Student: The target is a dUTPase from Bacillales, with this sequence: MNLAKLFEIQMVLDAHIESKHPRQEGEDRISKKILALLVEVGECANEARFFKFWSNDQKPKTKALRMPTMMEEDKEYYNPTLEEFVDGLHFVLGLGIEIEFVSYSTLGYSPEADDLTDMFTLVYEMISRFKRYQSVFHYGILFDCYMTLGKMLGFTWEQIEVAYYEKNQINHLRQANGY

The starting design is a 76-residue minibinder: MTEQQKKELKALKKLGKKLAKKTKGDPEMSAKAKRIAELADEEDEKNMGEIMKLQAEIVKKHPELKALIKPLVDLF

This is the structural model for those sequences.
Amino acid sequence: MNLAKLFEIQMVLDAHIESKHPRQEGEDRISKKILALLVEVGECANEARFFKFWSNDQKPKTKALRMPTMMEEDKEYYNPTLEEFVDGLHFVLGLGIEIEFVSYSTLGYSPEADDLTDMFTLVYEMISRFKRYQSVFHYGILFDCYMTLGKMLGFTWEQIEVAYYEKNQINHLRQANGY
Amino acid sequence: MTEQQKKELKALKKLGKKLAKKTKGDPEMSAKAKRIAELADEEDEKNMGEIMKLQAEIVKKHPELKALIKPLVDLF
Repeated sequence: MNLAKLFEIQMVLDAHIESKHPRQEGEDRISKKILALLVEVGECANEARFFKFWSNDQKPKTKALRMPTMMEEDKEYYNPTLEEFVDGLHFVLGLGIEIEFVSYSTLGYSPEADDLTDMFTLVYEMISRFKRYQSVFHYGILFDCYMTLGKMLGFTWEQIEVAYYEKNQINHLRQANGY
Repeated sequence: MTEQQKKELKALKKLGKKLAKKTKGDPEMSAKAKRIAELADEEDEKNMGEIMKLQAEIVKKHPELKALIKPLVDLF
């Protein structure tokens, strides 16, 4: 995985957002990005469905139509669970940019859990610790845990990269079109 | 630097010294471990990225040394 390239691409999107939505004086945009990341992790869990003990459908949504259509030639499929994961990845990368740490390297060890339910809640815990300390060290732990979650969800690095590039382009188009 | 950042760097200095001792049979990794301790001793948060990179390279080659990192990661 080319992490330097992902940070570079994210910096361009963040600059685009900044040009359309400039920071207000005294605004704590890091806390807002942290909240957004918490939301995206929850949305990713909702698509992954494994924890929904009240449902007969506890398997991840990995193939869905982007738009309803009866025309076979118009059908476009995507992976909803992967899409929510890379939405969260945008905020993980954005947080690194906020603390001026874009040369990320793994710590060689990060906390991990035995199953997805505990792994998702562990990711929430690591986000909370990062909010408290906002250090490069805690960012590295958060990043490693987030990527471990992606692996546990069954995503390859190539899948994550492709999905990230696709969503990043959509986010640029949204900014250009008044979003 | 915050007090938390100083605490992290002091712990990483100790880790670098331990890694250097454990990698005496591998001069390249031992040199990297000594570099971790040097960078941490400068007490400059800007060094954290390079410290983490060097640590990751040592553990990639010597996976058994994860045991020395685990207490540091778990403590914070």

How does it sit on the target?

Tutor: The structures and binding outcomes here are all computed, with no experiment behind them. Residues numbered 100 and above are the target's, and the lower numbers are the binder's.

On binder helix 1, Gln4 rests against target Tyr133, while Glu8 hydrogen-bonds to Ser135 and lies against Phe137. On helix 3, Met48 meets Val136, Met52 covers Phe101 and Leu107, and Gln55, Ala56 and Val59 follow the target loop from Thr106 to Gly108. Helix 4 gathers Ile69, Lys70 and Val73 around target Tyr109, and the terminal Phe76 reaches Arg129, Phe137 and His138. Each candidate is compared with the reference, meaning the best design so far.

Student: What does Asp74 to Leu do, on helix 4?

Tutor: It is predicted to weaken binding. Asp74 only grazes target Arg129, yet with leucine the binder has no reliable placement. A largely exposed position may prefer a polar side chain, though so faint a contact explains little.

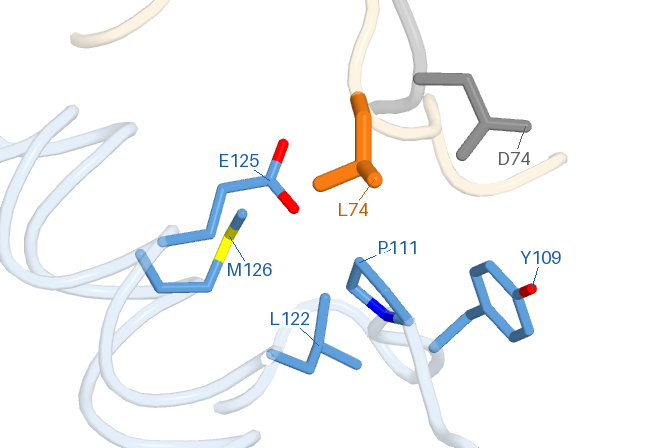
Asp74 to Leu, with the old side chain gray, the new one orange, and target residues including Tyr109, Pro111 and Glu125 blue. Each close-up shows one of several predicted models, with close polar atoms joined by dashes; the discussion ignores those that don't recur across predictions.

Student: And Val59 to Ala, on helix 3?

Tutor: Predicted affinity falls. Val59 lies against target Gly108, and the alanine version cannot be placed with confidence. Glycine leaves the loop's backbone open, and alanine is probably too small to cover it.

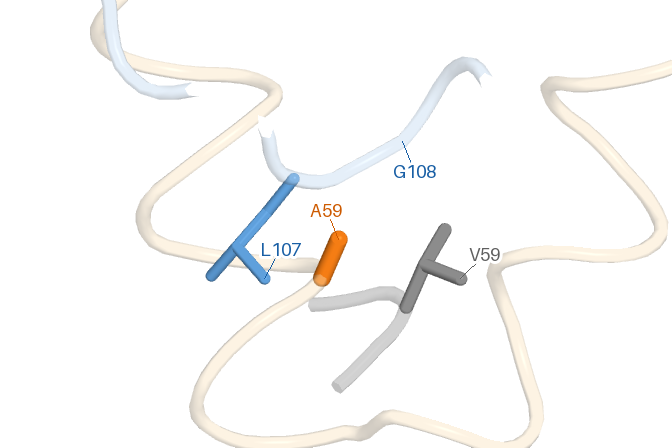
Val59 to Ala, beside target Leu107 and Gly108.

Student: What about Glu45 to Asn, earlier in that helix?

Tutor: Predicted binding is about the same, so the reference stays. Both side chains just brush target Val136, which suggests the charge here matters little.

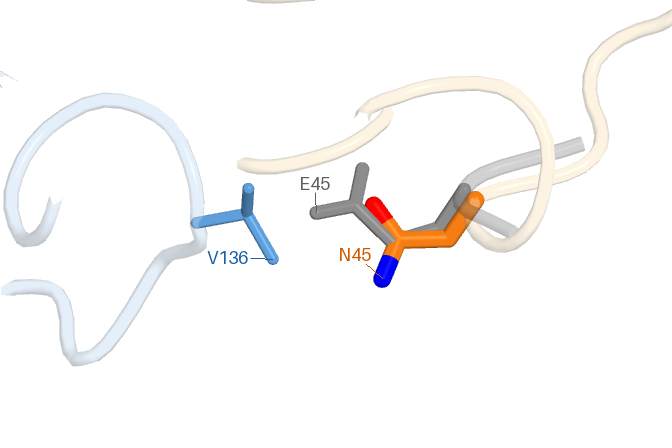
Glu45 to Asn, with target Val136.

Student: Suppose Lys53 changes to Tyr, also on helix 3?

Tutor: That is computed to be roughly neutral, and it is not kept. Lysine skims target Ser105, whereas tyrosine settles against Tyr104. An added aromatic contact need not improve the interface as a whole.

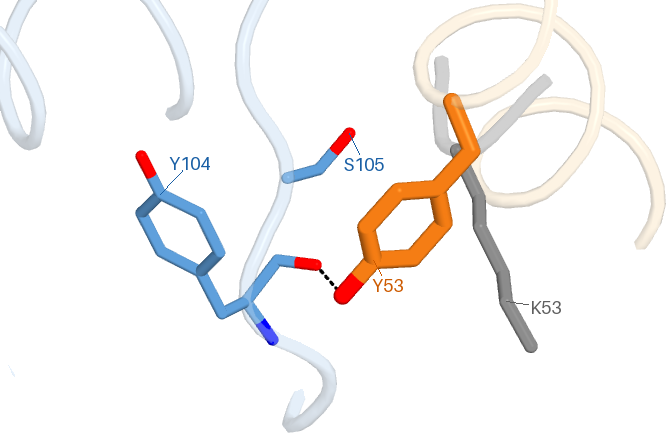
Lys53 to Tyr, near target Tyr104 and Ser105.

Student: How do Gly49 to Gln, Ile69 to Val and Phe76 to Leu fare together?

Tutor: They give a predicted gain, and this candidate becomes the reference. On helix 3, Gly49 hardly reaches target Phe101. Glutamine lies against that ring and hydrogen-bonds to the backbone of Glu100, Val102 and Ser103. Val69 keeps isoleucine's contact with Tyr109. Leu76 stays on Phe137, gives up the packing against His138, and makes its backbone hydrogen bond to His138 instead of Arg129.

An amide both donates and accepts hydrogen bonds, so it suits an open loop. That makes Gln49 a plausible contributor, but the three changes share the credit.

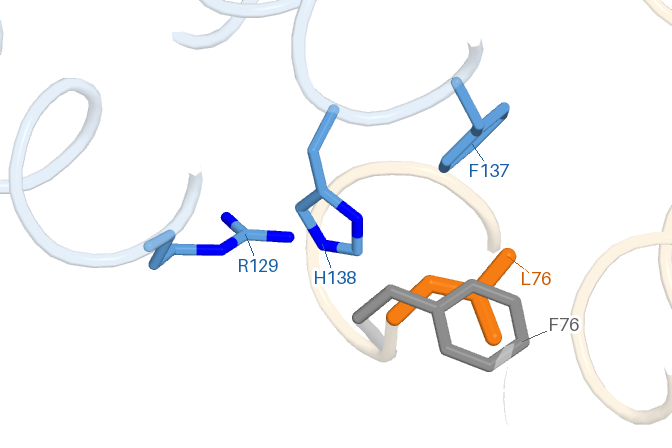
Phe76 to Leu, with target Arg129, Phe137 and His138.

Student: What comes of Gln49 to Thr, Gln55 to Trp and Leu72 to Phe?

Tutor: The set is computed to be unfavorable. The shorter Thr49 loses the hydrogen bonds to the target loop and only grazes Val136. Trp55 keeps the bond to Leu107's backbone and adds packing there. On helix 4, Phe72 loses leucine's faint touch on Phe137. Elsewhere, Lys53 comes off Ser105, and Val69 and Lys70 come off Tyr109, so the damage seems spread across the interface.

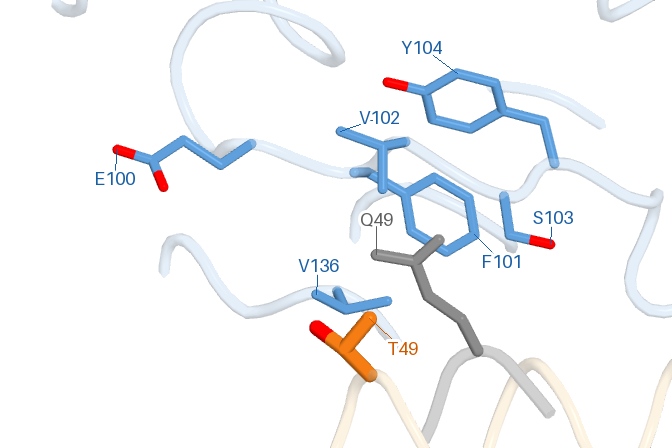
Gln49 to Thr, with target Glu100 through Tyr104 and Val136.

Student: And Gln4 to Trp, Glu45 to Ile and Lys70 to Val?

Tutor: Predicted affinity decreases. In the reference, Gln4 meets target Tyr133, Glu45 brushes Val136 and Lys70 lies against Tyr109. The candidate has no dependable bound arrangement. Making three polar positions hydrophobic may be costly, but none can be blamed individually.

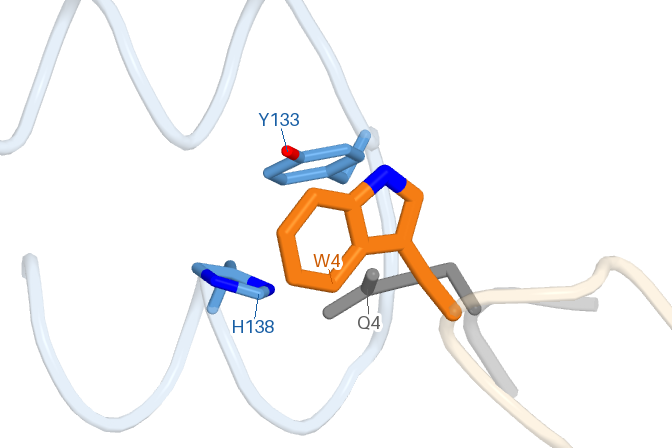
Gln4 to Trp, laid onto the earlier design's pose, with target Tyr133 and His138.

Student: What does Gln4 to Glu do alone?

Tutor: It brings a large predicted loss. Gln4 rests on target Tyr133, and with glutamate no convincing complex emerges. The two are nearly the same shape, so charge or the lost hydrogen-bond donor may matter, at least in this surrounding sequence.

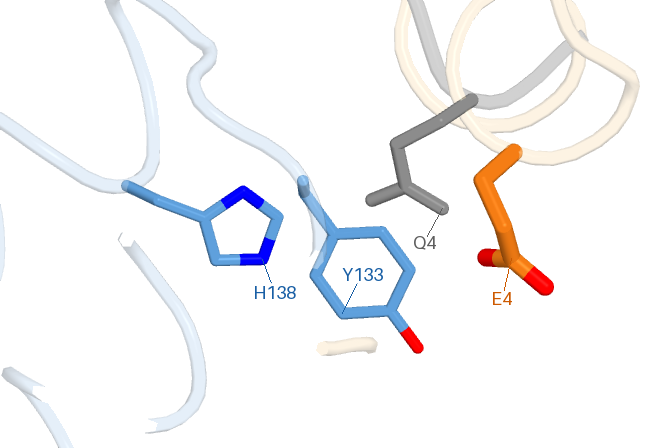
Gln4 to Glu, beside target Tyr133 and His138.

Student: What about Gln55 to Asn, on helix 3?

Tutor: This is predicted to strengthen binding, and it is carried forward. Asparagine keeps the hydrogen bond to target Leu107's backbone and also nestles against that residue, although the binder's Val73 loses a backbone bond to Arg129. The shorter amide may let helix and loop sit closer.

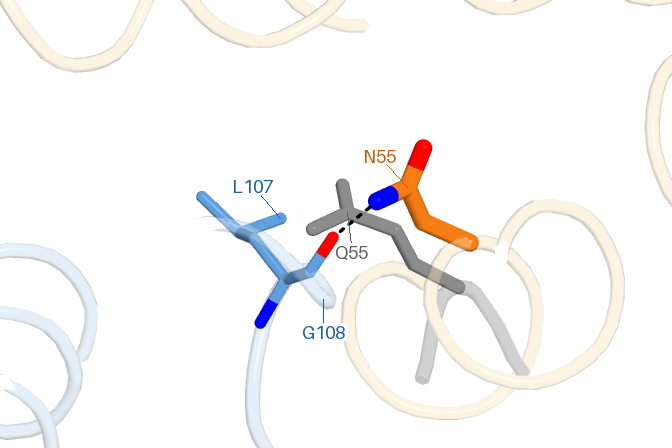
Gln55 to Asn, with target Leu107 and Gly108.

Student: How does Glu8 to Lys turn out, on helix 1?

Tutor: Predicted affinity falls sharply. Glu8 hydrogen-bonds to target Ser135 and leans on Phe137, while the lysine candidate cannot be positioned reliably. A carboxylate can accept a hydrogen bond from serine and a charged lysine cannot, which may explain it.

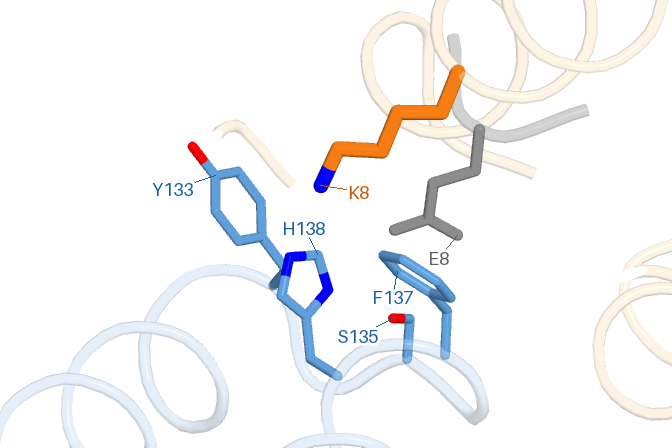
Glu8 to Lys, among target Tyr133, Ser135, Phe137 and His138.

Student: And Leu12 to Pro, a turn further along?

Tutor: It is computed to be strongly unfavorable. Leu12 has only a glancing contact with target Leu107, but proline leaves the binding mode uncertain. Proline lacks the backbone NH that a helix needs, so it probably disturbs helix 1 itself.

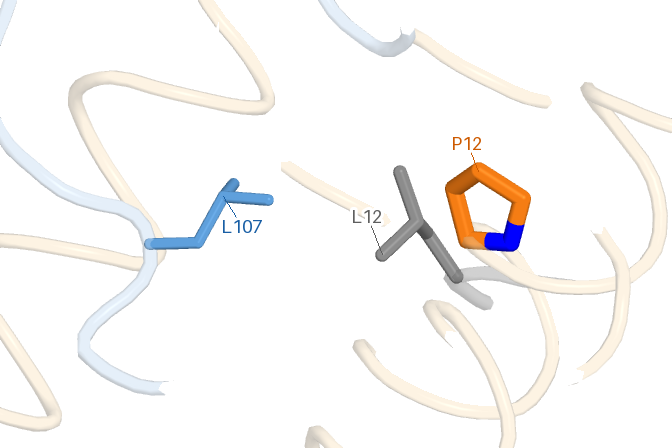
Leu12 to Pro, near target Leu107.

Student: What happens with Gln4 to Glu, Gln5 to Glu and Lys60 to Glu?

Tutor: Predicted affinity rises, making this the reference. Glu4 lies against target Tyr133 and hydrogen-bonds to His138, as Gln4 does in the outgoing reference. Position 5 goes from no stable contact to brushing Ser135, and position 60, on helix 3, has none either way. Leu76 loses its backbone bond to His138.

These contacts don't explain the gain. Glu4 alone is a large predicted loss in the earlier background, but here it comes with two more glutamates and with Asn55 in place, so its effect seems to depend on context.

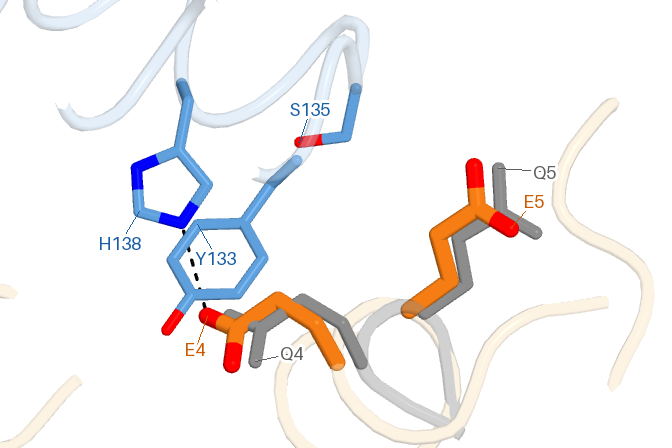
Gln4 to Glu and Gln5 to Glu, with target Tyr133, Ser135 and His138.

Student: What if Glu8 changes to Tyr?

Tutor: That is a predicted loss. Tyrosine lies against target Phe137 and His138 but gives up the hydrogen bond to Ser135. Gln49 gains packing on Val102 and Ser103, and Leu76 gains a backbone bond to Arg129, while Met48 leaves Phe137 and Val73 leaves Ile141. Taken with the lysine result, this suggests glutamate's bond to Ser135 is hard to replace.

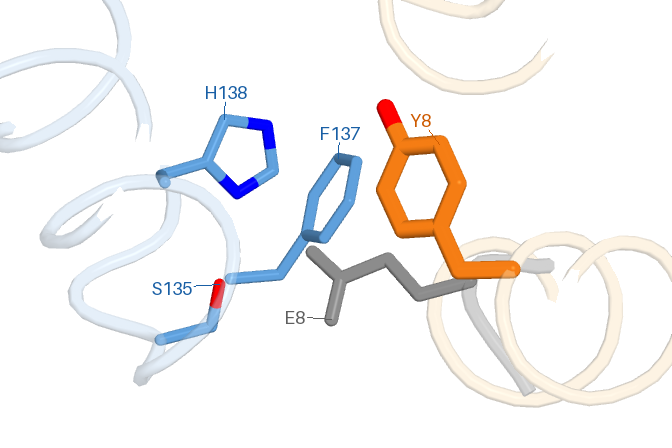
Glu8 to Tyr, beside target Ser135, Phe137 and His138.

Student: How about Glu4 to Ser, Gln49 to Phe and Val73 to Ile?

Tutor: Together they are predicted to weaken binding greatly, with no trustworthy complex to inspect. The changes put at risk Glu4's hold on target Tyr133 and His138, Gln49's bonds to the loop, and Val73's fit against Tyr109 and Ile141. A phenyl ring cannot make glutamine's hydrogen bonds, though that may be only part of the cause.

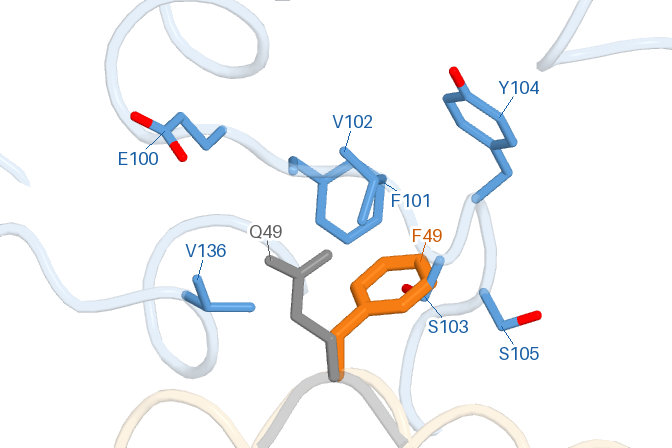
Gln49 to Phe, laid onto the earlier design's pose, with target Glu100 through Ser105 and Val136.

Student: And Lys53 to Leu?

Tutor: Predicted affinity decreases steeply. Lysine lightly touches target Ser103 and Ser105 in this reference, and leucine touches Tyr104, Ser105 and Thr106 just as lightly. The contacts don't account for so large a drop. Nor does losing the charge, since tyrosine is about neutral in the starting design.

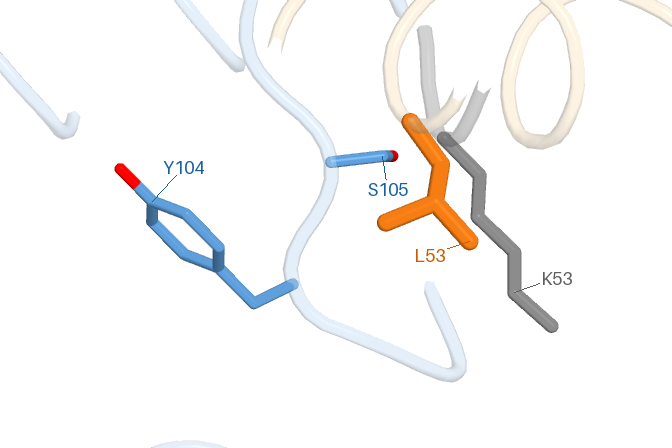
Lys53 to Leu, near target Tyr104 and Ser105.

Student: What do Asn55 to Met, Val73 to Ile and Asp74 to Lys give?

Tutor: A large predicted loss. In the reference, Asn55 bonds to target Leu107's backbone, Val73 fits against Tyr109 and Ile141, and Asp74 grazes Tyr109. The candidate's placement is unresolved. Losing the amide, crowding position 73 or reversing a charge could each contribute.

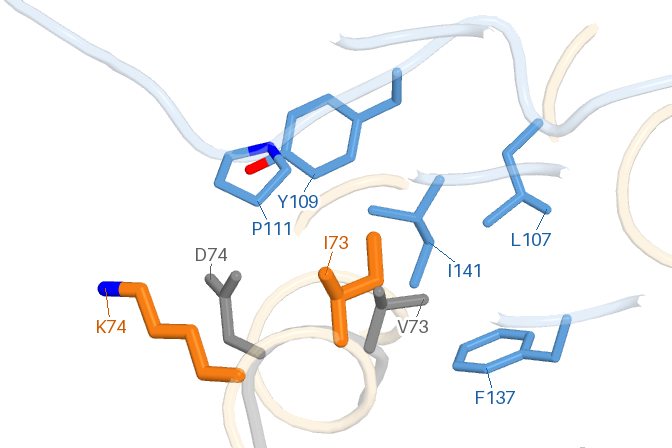
Val73 to Ile and Asp74 to Lys, with target residues including Tyr109, Pro111 and Ile141.

Student: What about Leu75 to Ala, on helix 4?

Tutor: It is computed to be favorable and joins the reference. Neither side chain holds a lasting contact with the target. Elsewhere, Gln49 gains a hydrogen bond to target Ser103, and Met48 comes off Val136. The effect is presumably indirect, perhaps a small shift in how the helices settle.

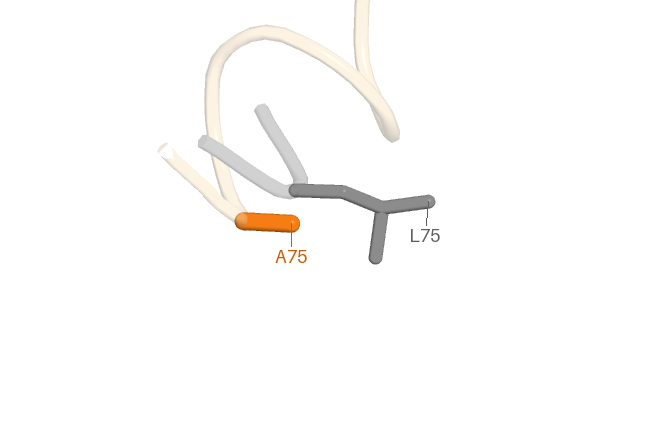
Leu75 to Ala, with no target residue close enough to be drawn.

Student: And Glu4 to Arg, Lys53 to Ile and Asn55 to Glu?

Tutor: Predicted affinity falls a long way. The reference has Glu4 on target Tyr133 and His138, Lys53 on Ser105 and Asn55 on Leu107, while the candidate finds no credible fit. Reversing a charge at position 4, putting a β-branched residue in a helix and bringing a carboxylate near the loop backbone are all possible causes.

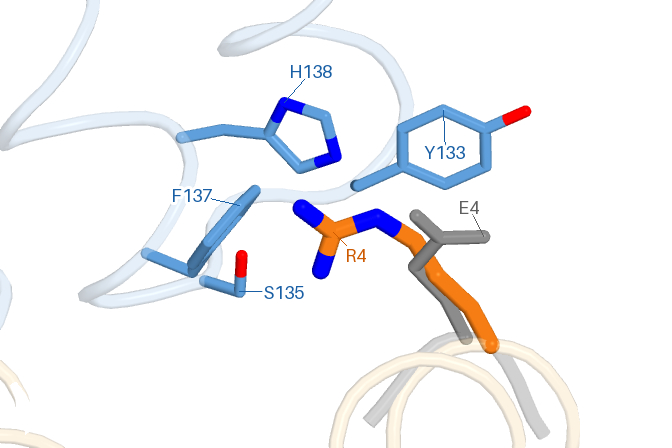
Glu4 to Arg, laid onto the earlier design's pose, with target Tyr133, Ser135, Phe137 and His138.

Student: Which design is best overall?

Tutor: The reference that includes Leu75 to Ala: MTEEEKKELKALKKLGKKLAKKTKGDPEMSAKAKRIAELADEEDEKNMQEIMKLNAEIVEKHPELKALVKPLVDAL

It differs from the start by Glu4, Glu5, Gln49, Asn55, Glu60, Val69, Ala75 and Leu76. Its predicted binding is far better, and its interface is modelled with confidence.

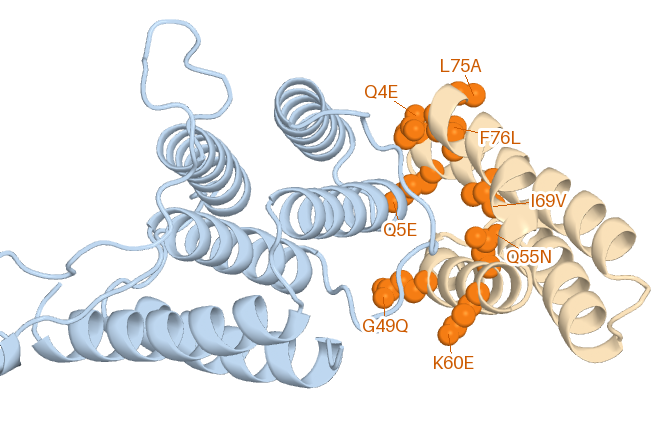
The final complex, with the target pale blue, the binder pale orange, and side chains that differ from the start as orange spheres.

Student: So what does this target want from a binder?

Tutor: The predictions favor amides that reach the target loop's backbone: Gln49 for Glu100, Val102 and Ser103, and the shorter Asn55 for Leu107. They favor glutamate at position 8 for target Ser135. At position 4, glutamine or glutamate can meet Tyr133 and His138, with glutamate depending on the rest of the sequence.

Around these bonds they favor hydrophobic cover. The binder's Leu12, Met48, Met52, Leu72 and Leu76 surround target Phe137, Val59 covers Gly108, and Val69 and Val73 join Lys66 and Lys70 around Tyr109.

They argue against proline within helix 1, alanine at 59, lysine or tyrosine at 8, and leucine at the lightly engaged positions 53 and 74. Replacing the amides at 49 and 55 also looks risky, though that evidence comes only from combined changes.